# Variants of a nanobody against a DUF4180 domain-containing protein

The target is a bacterial DUF4180 domain-containing protein: MKIKVVKRNNIDVAVVSSDKVLIRDTQSALDFITTVQYETGCNNIALNKEAISDDFFILSSCIAGEILQKFINYRVRFAIYGDFSKYTSNSLKAFMHESNKGNNVYFQSTVSLAINKLSMYDC

The starting nanobody, numbered sequentially along its chain, is: QLQLVESGGGLVQAGGSLRLSCTASGSIYIMGWFRQGPGKEREFVASIDVDDGSTYYVDSVKGRFTISRDNAKNTLYLQMNSLKSEDTAVYYCAAINSFLGFLFDHWGKGTRVTVSS

Backbone model:
């Protein structure tokens, strides 16, 4: 797990990358959140999609909602970055589209776009 | 407003079969079945993605229960085979109609299934 803190618009973003799965359920999501918060003090976290269990992206598994609710409950704004263009499920596309309209959880094609979303002020 | 109406519950002997139905109105992303046994918390049973048909089951029902959907009738089914006494519960149809809360946001009133020995 590699962590780099990037400041943009006076907002600190913890940019995390991993070639191993870090988040697979609510417990591992909590472990991830608390580790990043302890090491960086950041409440804006970007993570590559390969660090998240494939089951997260199968909406019928029903784990995505439970995992993402933990980020919201711990007041962590979260961006997942990577190539989402290969996903064909209309339900998953709708899920990501609606999430991107909000202020808490984002799905972005690149790390730069993820940092931009997390560093914007809320209206 | 999305409405979910279950039917098909009843009394059945152990080893028997039962099919539950749930009719839905409106646009839906995910549908599923939950159950609540006597004195227990409500638990997940099975789900289906309305668009691609992918399914997911709790381990205790794999191989015995089948979730399916008739898109033309907007009807969800749960075929329950090889029923056991521990399958006795109120079964709830549930749906994700909106991702605002990231969780199942619509629930039916439930249908009772009793499995006798």
């Amino acid at each position: 797990m590699k962590i780099k803190v990037v400041k943009r618009n006076n907002i600190d973003v913890a940019v995390v990358s991993s070639d191993k799965v870090l988040i697979r359920d609510t417990q591992s999501a909590l472990d991830f959140i608390t580790t990043v918060q302890y090491e960086t003090g950041c409440n804006n976290i970007a993570l590559n999609k390969e660090a998240i269990s494939d089951d997260f992206f199968i909406l019928s598994s029903c784990i995505a909602g439970e995992i993402l609710q933990k980020f919201i409950n711990y007041r962590v704004r979260f961006a997942i970055y990577g190539d989402f263009s290969k996903y064909t499920s209309n339900s998953l596309k709708a899920f990501m589209h609606e999430s991107n309209k909000g202020n808490n959880v984002y799905f972005q094609s690149t790390v730069s776009l993820a940092i931009n979303k997390l560093s914007m002020y809320d209206c | 407003q999305l409405q979910l109406v279950e039917s098909g519950g009843g009394l059945v002997q152990a080893g028997g079969s039962l099919r539950l139905s749930c009719t839905a109105s409106g646009s839906i992303y995910i549908m599923g079945w939950f159950r609540q046994g006597p004195g227990k918390e409500r638990e997940f049973v099975a789900s289906i993605d309305v668009d691609d048909g992918s399914t997911y089951y709790v381990d205790s029902v794999k191989g015995r229960f089948t979730i399916s959907r008739d898109n033309a009738k907007n009807t969800l089914y749960l075929q329950m085979n090889s029923l056991k006494s521990e399958d006795t519960a109120v079964y709830y149809c549930a749906a994700i109609n909106s991702f605002l809360g990231f969780l199942f946001d619509h629930w039916g009133k439930g249908t009772r299934v009793t499995v006798s020995s």

Every structure and outcome here comes from computational prediction, not from laboratory measurement.

Design 1. The binder's phenylalanine 102, in the CDR3 loop, is mutated to glutamate. For this variant, predicted binding to the target deteriorates relative to the starting design. Neither molecule is placed reliably on the target, so contacts cannot explain the cost of trading an aromatic ring for a negative charge. The starting design remains the incumbent, the best design so far and the one on which the next is built.

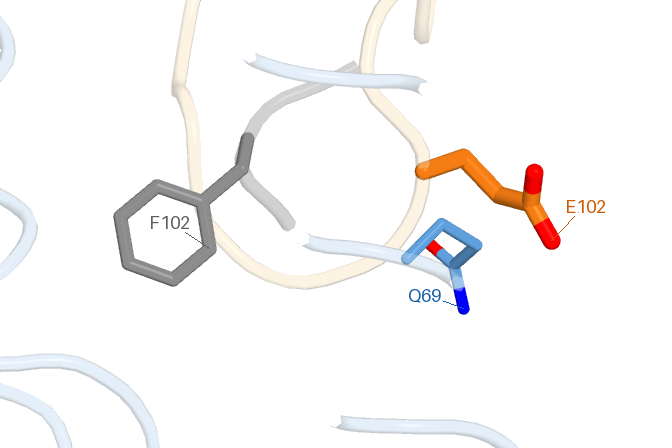
Binder phenylalanine 102 to glutamate near target Gln69, with the old binder laid onto the new pose, the old side chain gray, the new one orange and the target blue. These views use one predicted model apiece and draw its polar contacts as dashes; the text counts only contacts that most of the models share.

Design 2. Mutating leucine 100 to arginine, also in CDR3, leaves the nanobody a stronger binder in the prediction. The complex now has a defined arrangement, although Arg100 itself makes no consistent contact with the target. The gain may be indirect: a charged side chain that prefers water could favor a loop conformation that presents its hydrophobic neighbors to the target. Arg100 is carried forward in the new incumbent.

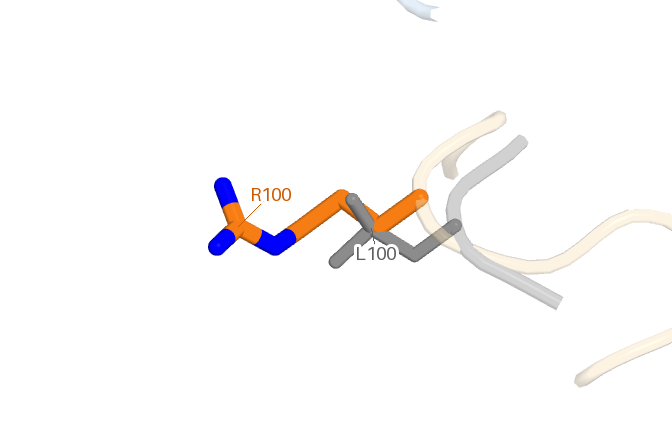
Binder leucine 100 to arginine, with no target residue near enough to be drawn.

Design 3. Mutating both isoleucine 30 and phenylalanine 102 to glutamine appears to impair modelled binding severely. In the incumbent, Ile30 of CDR1 rests against target Leu59, while Phe102 nestles among target Gly65, Leu68, Ile72, Phe95 and Val105. The variant has no dependable placement. Polar amides probably suit these nonpolar surfaces poorly, though the loss cannot be divided between the mutations.

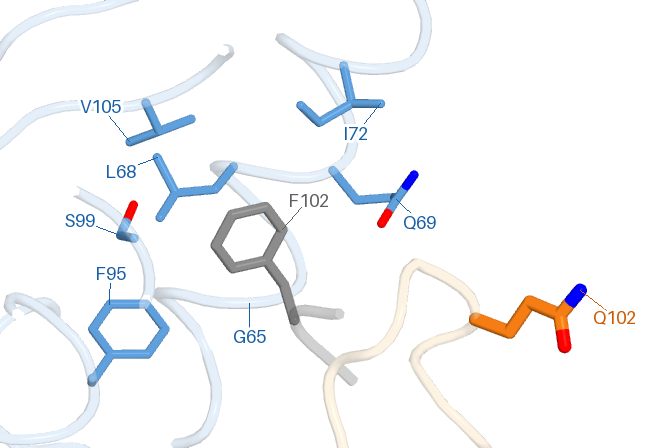
Binder phenylalanine 102 to glutamine, laid onto the earlier design's pose, among target residues including Leu68, Ile72, Phe95 and Val105.

Design 4. With isoleucine 30 to tyrosine and serine 54 to tyrosine, the variant is expected to bind the target far less tightly than the incumbent. Before the change, Ile30 contacts target Leu59 and Ser54, in CDR2, hydrogen-bonds to target Ser60; afterward, the binder's position is uncertain. Either site may lack room for a large ring, but neither mutation is tested alone.

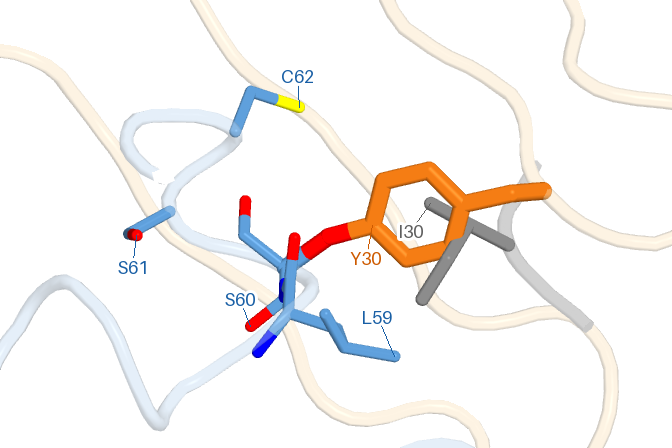
Binder isoleucine 30 to tyrosine beside target Leu59, Ser60, Ser61 and Cys62.

Design 5. In terms of predicted binding, phenylalanine 99 to tyrosine is a large step backward from the incumbent. This CDR3 ring lies against target Leu59, Ala94, Phe95 and Glu98, all in helices, and with tyrosine no convincing complex forms. The only addition is a hydroxyl, which suggests a snug site where that group either collides with the target or is buried without a hydrogen-bond partner.

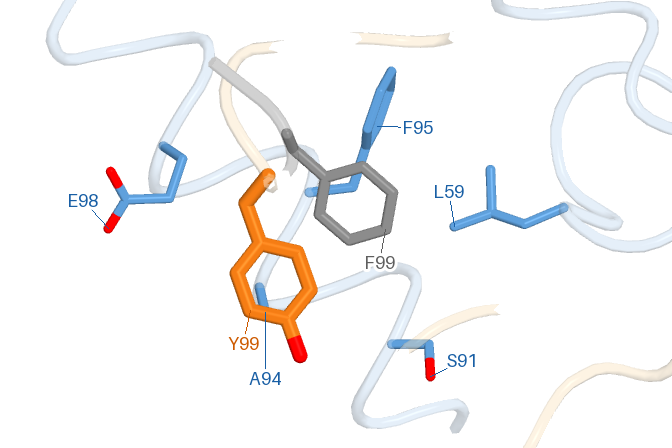
Binder phenylalanine 99 to tyrosine with target Leu59, Ser91, Ala94, Phe95 and Glu98.

Design 6. In computed binding, aspartate 52 to isoleucine makes the binder inferior to the incumbent. Asp52, in CDR2, only grazes target loop residue Ser89, whereas isoleucine settles against it. Hydrogen bonds also appear from the binder's Tyr29 backbone to target Ser91 and from binder Asp49 to target Ser89. These added contacts do not explain the decline. One possibility is that aspartate supports the local turn better than a branched hydrophobic residue does.

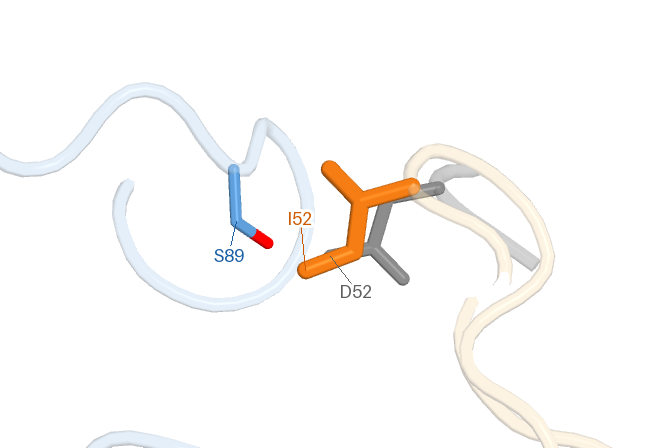
Binder aspartate 52 to isoleucine next to target Ser89.

Design 7. For the variant combining isoleucine 48 to proline with tyrosine 56 to glutamine, predicted binding deteriorates sharply. The incumbent's Ile48 brushes target Ser60, and its Tyr56 lies against target Ser60 and Ser61. The variant cannot be positioned with confidence. Proline could distort the strand leading into CDR2, and glutamine gives up a broad aromatic face; either or both may be responsible.

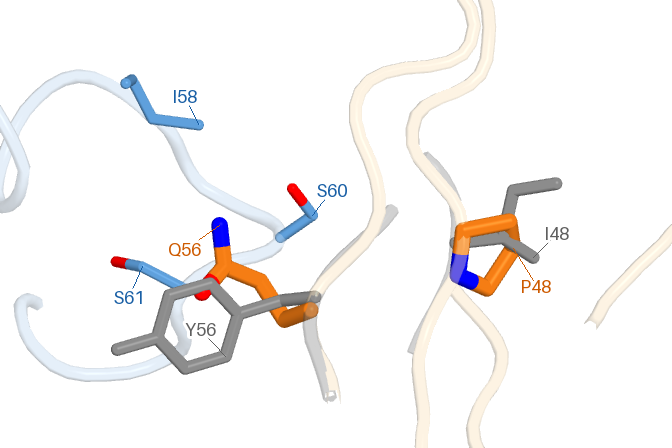
Binder tyrosine 56 to glutamine and isoleucine 48 to proline, laid onto the earlier design's pose, near target Ile58, Ser60 and Ser61.

Design 8. Phenylalanine 102 to glycine, together with leucine 103 to arginine, leaves the nanobody a much weaker binder in the model. Glycine removes the ring that occupies the target's hydrophobic patch around Leu68, Ile72 and Phe95, while arginine replaces a leucine that leans on target Gly65 and Glu66. No reliable arrangement remains. Lost nonpolar packing is a plausible cause, although this pair alone cannot show which position matters more.

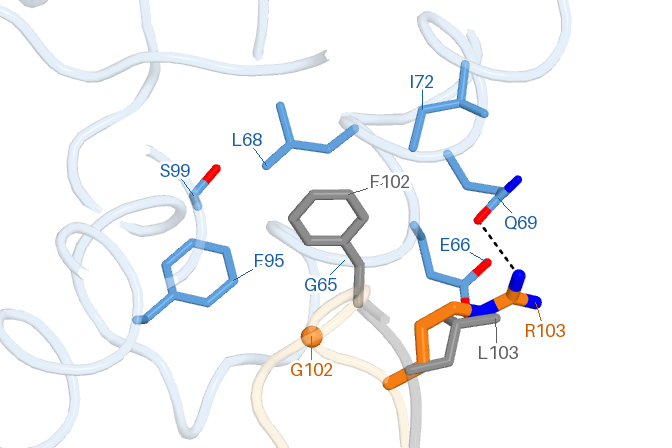
Binder phenylalanine 102 to glycine and leucine 103 to arginine, with target residues including Gly65, Glu66, Leu68, Ile72 and Phe95.

Design 9. Serine 54 to aspartate, paired with asparagine 97 to threonine, appears to improve modelled binding. Asp54 keeps the hydrogen bond to target Ser60, and its carboxylate may be a better acceptor than the serine hydroxyl. Position 97, in CDR3, has no persistent target contact with either side chain, and binder Tyr29 loses its packing against target Ser91. Neither mutation can be credited separately, and both pass into the new incumbent.

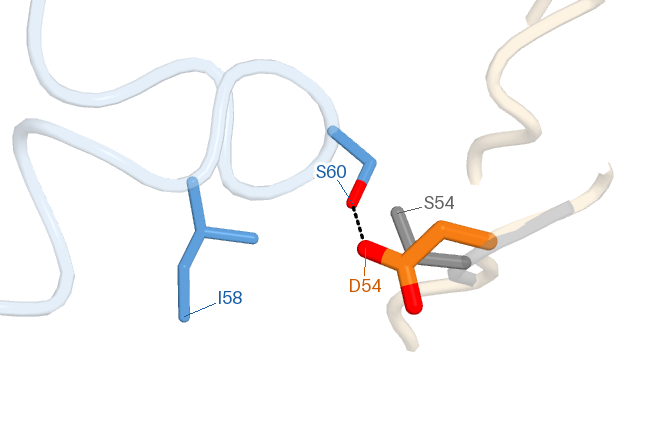
Binder serine 54 to aspartate near target Ile58 and Ser60.

Design 10. The leucine 103 to arginine variant should, by prediction, bind the target less tightly than the incumbent. Leu103 sits against target Glu66, but arginine only skims target Gln69 and forms no salt bridge with the glutamate. Binder Phe99 gains contact with target Ser91, while binder Phe102 loses contact with target Val105. Leucine's fit seems to be worth more here than placing a positive charge near a negative one.

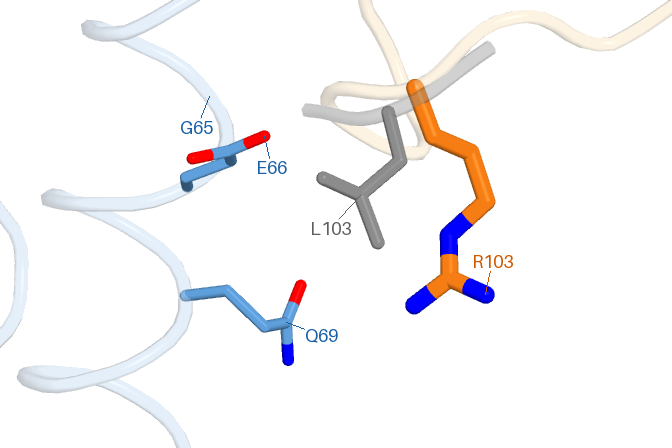
Binder leucine 103 to arginine beside target Gly65, Glu66 and Gln69.

Design 11. In terms of expected binding, serine 47 to tyrosine with phenylalanine 99 to arginine is a major step backward. The incumbent's Ser47 hydrogen-bonds to the backbone of target Ser60, and its Phe99 covers target Leu59, Ala94, Phe95 and Glu98. The variant finds no well-defined position. Tyrosine is probably too long to reproduce serine's bond, and arginine may fit the largely nonpolar site poorly despite target Glu98, but these effects are not separated.

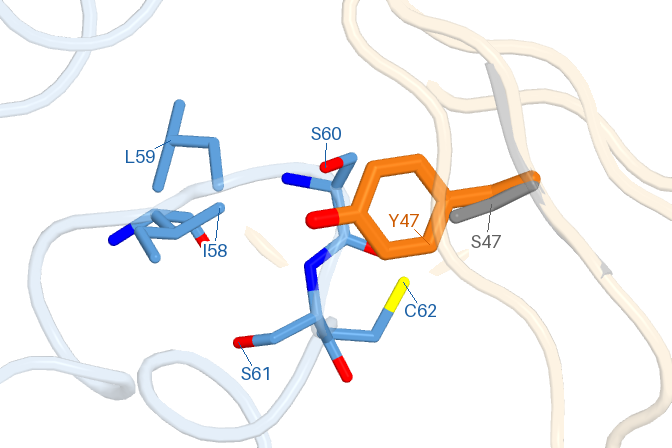
Binder serine 47 to tyrosine, laid onto the earlier design's pose, along the target stretch from Ile58 to Cys62.

Design 12. Phenylalanine 104 to proline presumably makes the binder inferior to the incumbent, as judged by computed binding. This CDR3 ring rests on target loop residue Cys62, whereas proline keeps no regular contact with the target. Elsewhere, binder Tyr29, Ile30 and Phe44 gain packing against target Ser91, Ser60 and Cys62, respectively. That adjustment apparently fails to offset the missing ring or proline's constraint on the backbone.

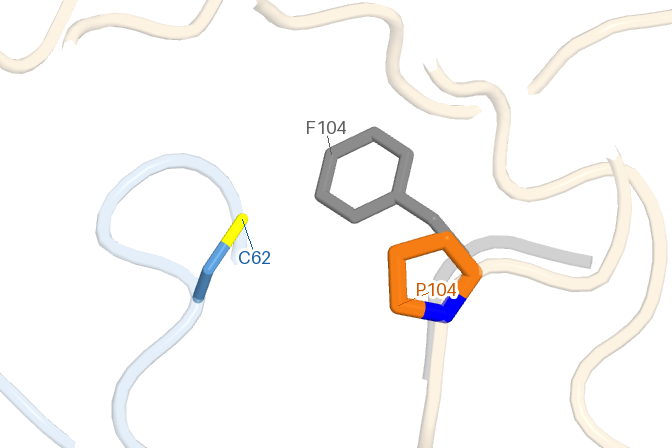
Binder phenylalanine 104 to proline next to target Cys62.

Design 13. For the phenylalanine 104 to tyrosine variant, predicted binding deteriorates greatly. Where the incumbent holds Phe104 against target Cys62, the variant has no trustworthy placement at all. Proline at this position costs less, so crowding the site with a hydroxyl may be more disruptive than vacating it. As at binder position 99, a chemically conservative mutation need not have a small effect.

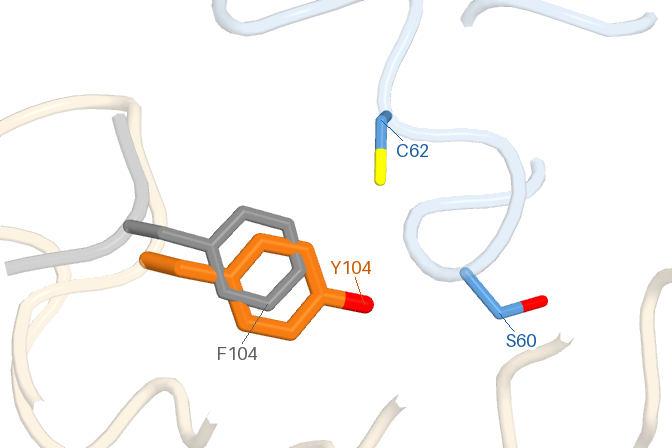
Binder phenylalanine 104 to tyrosine near target Ser60 and Cys62.

Design 14. Phenylalanine 102 to alanine is predicted to leave the nanobody a far weaker binder. The ring reaches target Gly65, Leu68, Ile72, Phe95 and Val105, while alanine's methyl group reaches only target Phe95. This single mutation isolates the position that designs 3 and 8 alter alongside others. Since alanine is also nonpolar, the result suggests that the patch needs bulk as well as hydrophobicity.

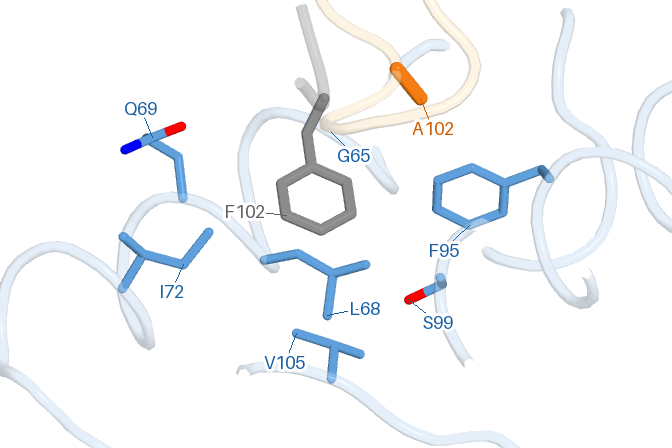
Binder phenylalanine 102 to alanine among target residues including Gly65, Leu68, Ile72, Phe95 and Val105.

Design 15. Tyrosine 29 to isoleucine, in CDR1, appears to improve modelled binding greatly. Tyr29 lightly contacts target Ser91 and Ala94, and isoleucine keeps only a glancing contact with that serine. Nearby, binder Phe99 gains packing on target Ser91, and binder Phe102 takes over contact with target Leu59 from binder Ile30 and Phe99. Binder Asp51 loses its hydrogen bond to target Asn90. The smaller side chain may let the CDR3 rings settle more favorably, since its own contact hardly explains the gain. Ile29 joins the incumbent.

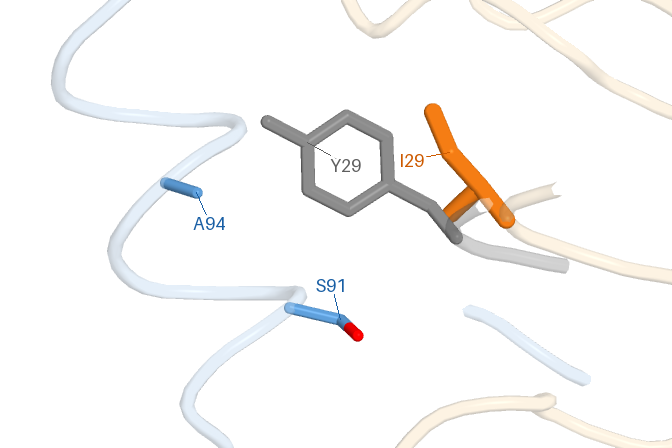
Binder tyrosine 29 to isoleucine beside target Ser91 and Ala94.

Design 16. With aspartate 49 to tyrosine and tyrosine 56 to asparagine, the variant is expected to bind far less tightly than the incumbent. Asp49 hydrogen-bonds to target Ser91, while Tyr56 hydrogen-bonds to target Asp55 and lies across target Asp55, Ser60 and Ser61. After the mutations, the geometry of the complex is unresolved. Both new side chains can form hydrogen bonds, but perhaps not at the required reach; their individual effects are unknown.

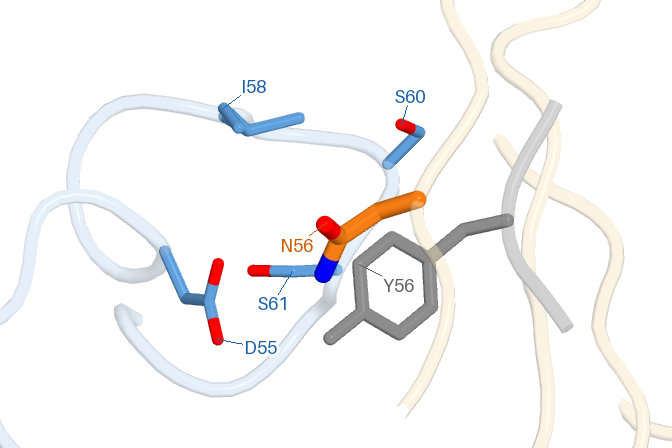
Binder tyrosine 56 to asparagine with target Asp55, Ile58, Ser60 and Ser61.

Design 17. In terms of predicted binding, isoleucine 30 to proline is a large step backward from the incumbent. Ile30 now makes only faint contact with target Leu59, Ser60 and Cys62, yet the proline variant cannot be placed reliably. Such light contacts do not readily account for the loss. Proline removes a backbone hydrogen-bond donor and restricts the chain, so it may deform the end of CDR1.

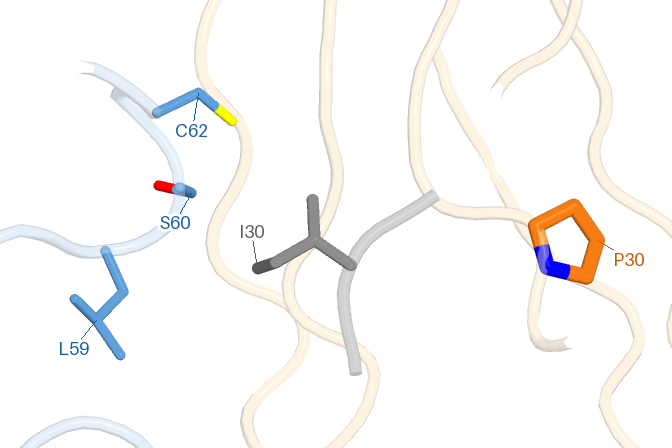
Binder isoleucine 30 to proline, laid onto the earlier design's pose, near target Leu59, Ser60 and Cys62.

The best of the series is design 15, which has a confidently modelled interface and is predicted to bind far better than the starting design. It carries tyrosine 29 to isoleucine, serine 54 to aspartate, asparagine 97 to threonine and leucine 100 to arginine.

Its sequence is: QLQLVESGGGLVQAGGSLRLSCTASGSIIIMGWFRQGPGKEREFVASIDVDDGDTYYVDSVKGRFTISRDNAKNTLYLQMNSLKSEDTAVYYCAAITSFRGFLFDHWGKGTRVTVSS

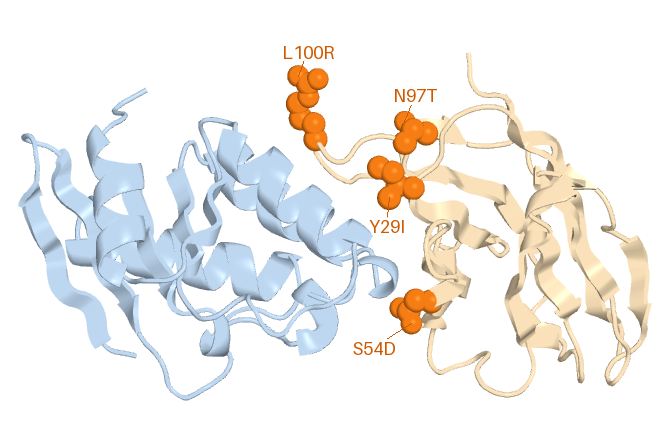
The whole final complex, with the target pale blue, the binder pale orange and the side chains that differ from the start shown as orange spheres.

Against this target, the predictions favor a binder with a hydrophobic CDR3 face. In the final model, binder Phe99 meets target Ser91, Ala94, Phe95 and Glu98, and binder Phe102 meets target Leu59 and Phe95. Beside them, Leu103 rests on target Gly65 and Glu66, and Phe104 on target Cys62. Single mutations support keeping phenylalanine at 99, 102 and 104 and leucine at 103.

The favored binder also has a polar region in and around CDR2. Its Ser47 hydrogen-bonds to the backbone of target Ser60, Asp49 to target Ser91, Asp54 to target Ser60, and Tyr56 to target Asp55. Short polar side chains at 47, 49 and 54 and a tyrosine at 56 seem to suit this surface, although these positions change only in paired mutations. Residues with little or no target contact matter too: the predictions prefer isoleucine to tyrosine at 29, arginine to leucine at 100, and aspartate to isoleucine at 52.

The predictions disfavor adding a hydroxyl to the binder's rings at 99 or 104, putting a small or acidic residue at 102, placing arginine at 103, and introducing proline at 30 or 104. Every predicted gain in this series leaves the binder's Phe99, Phe102, Leu103 and Phe104 in place and changes other positions around them.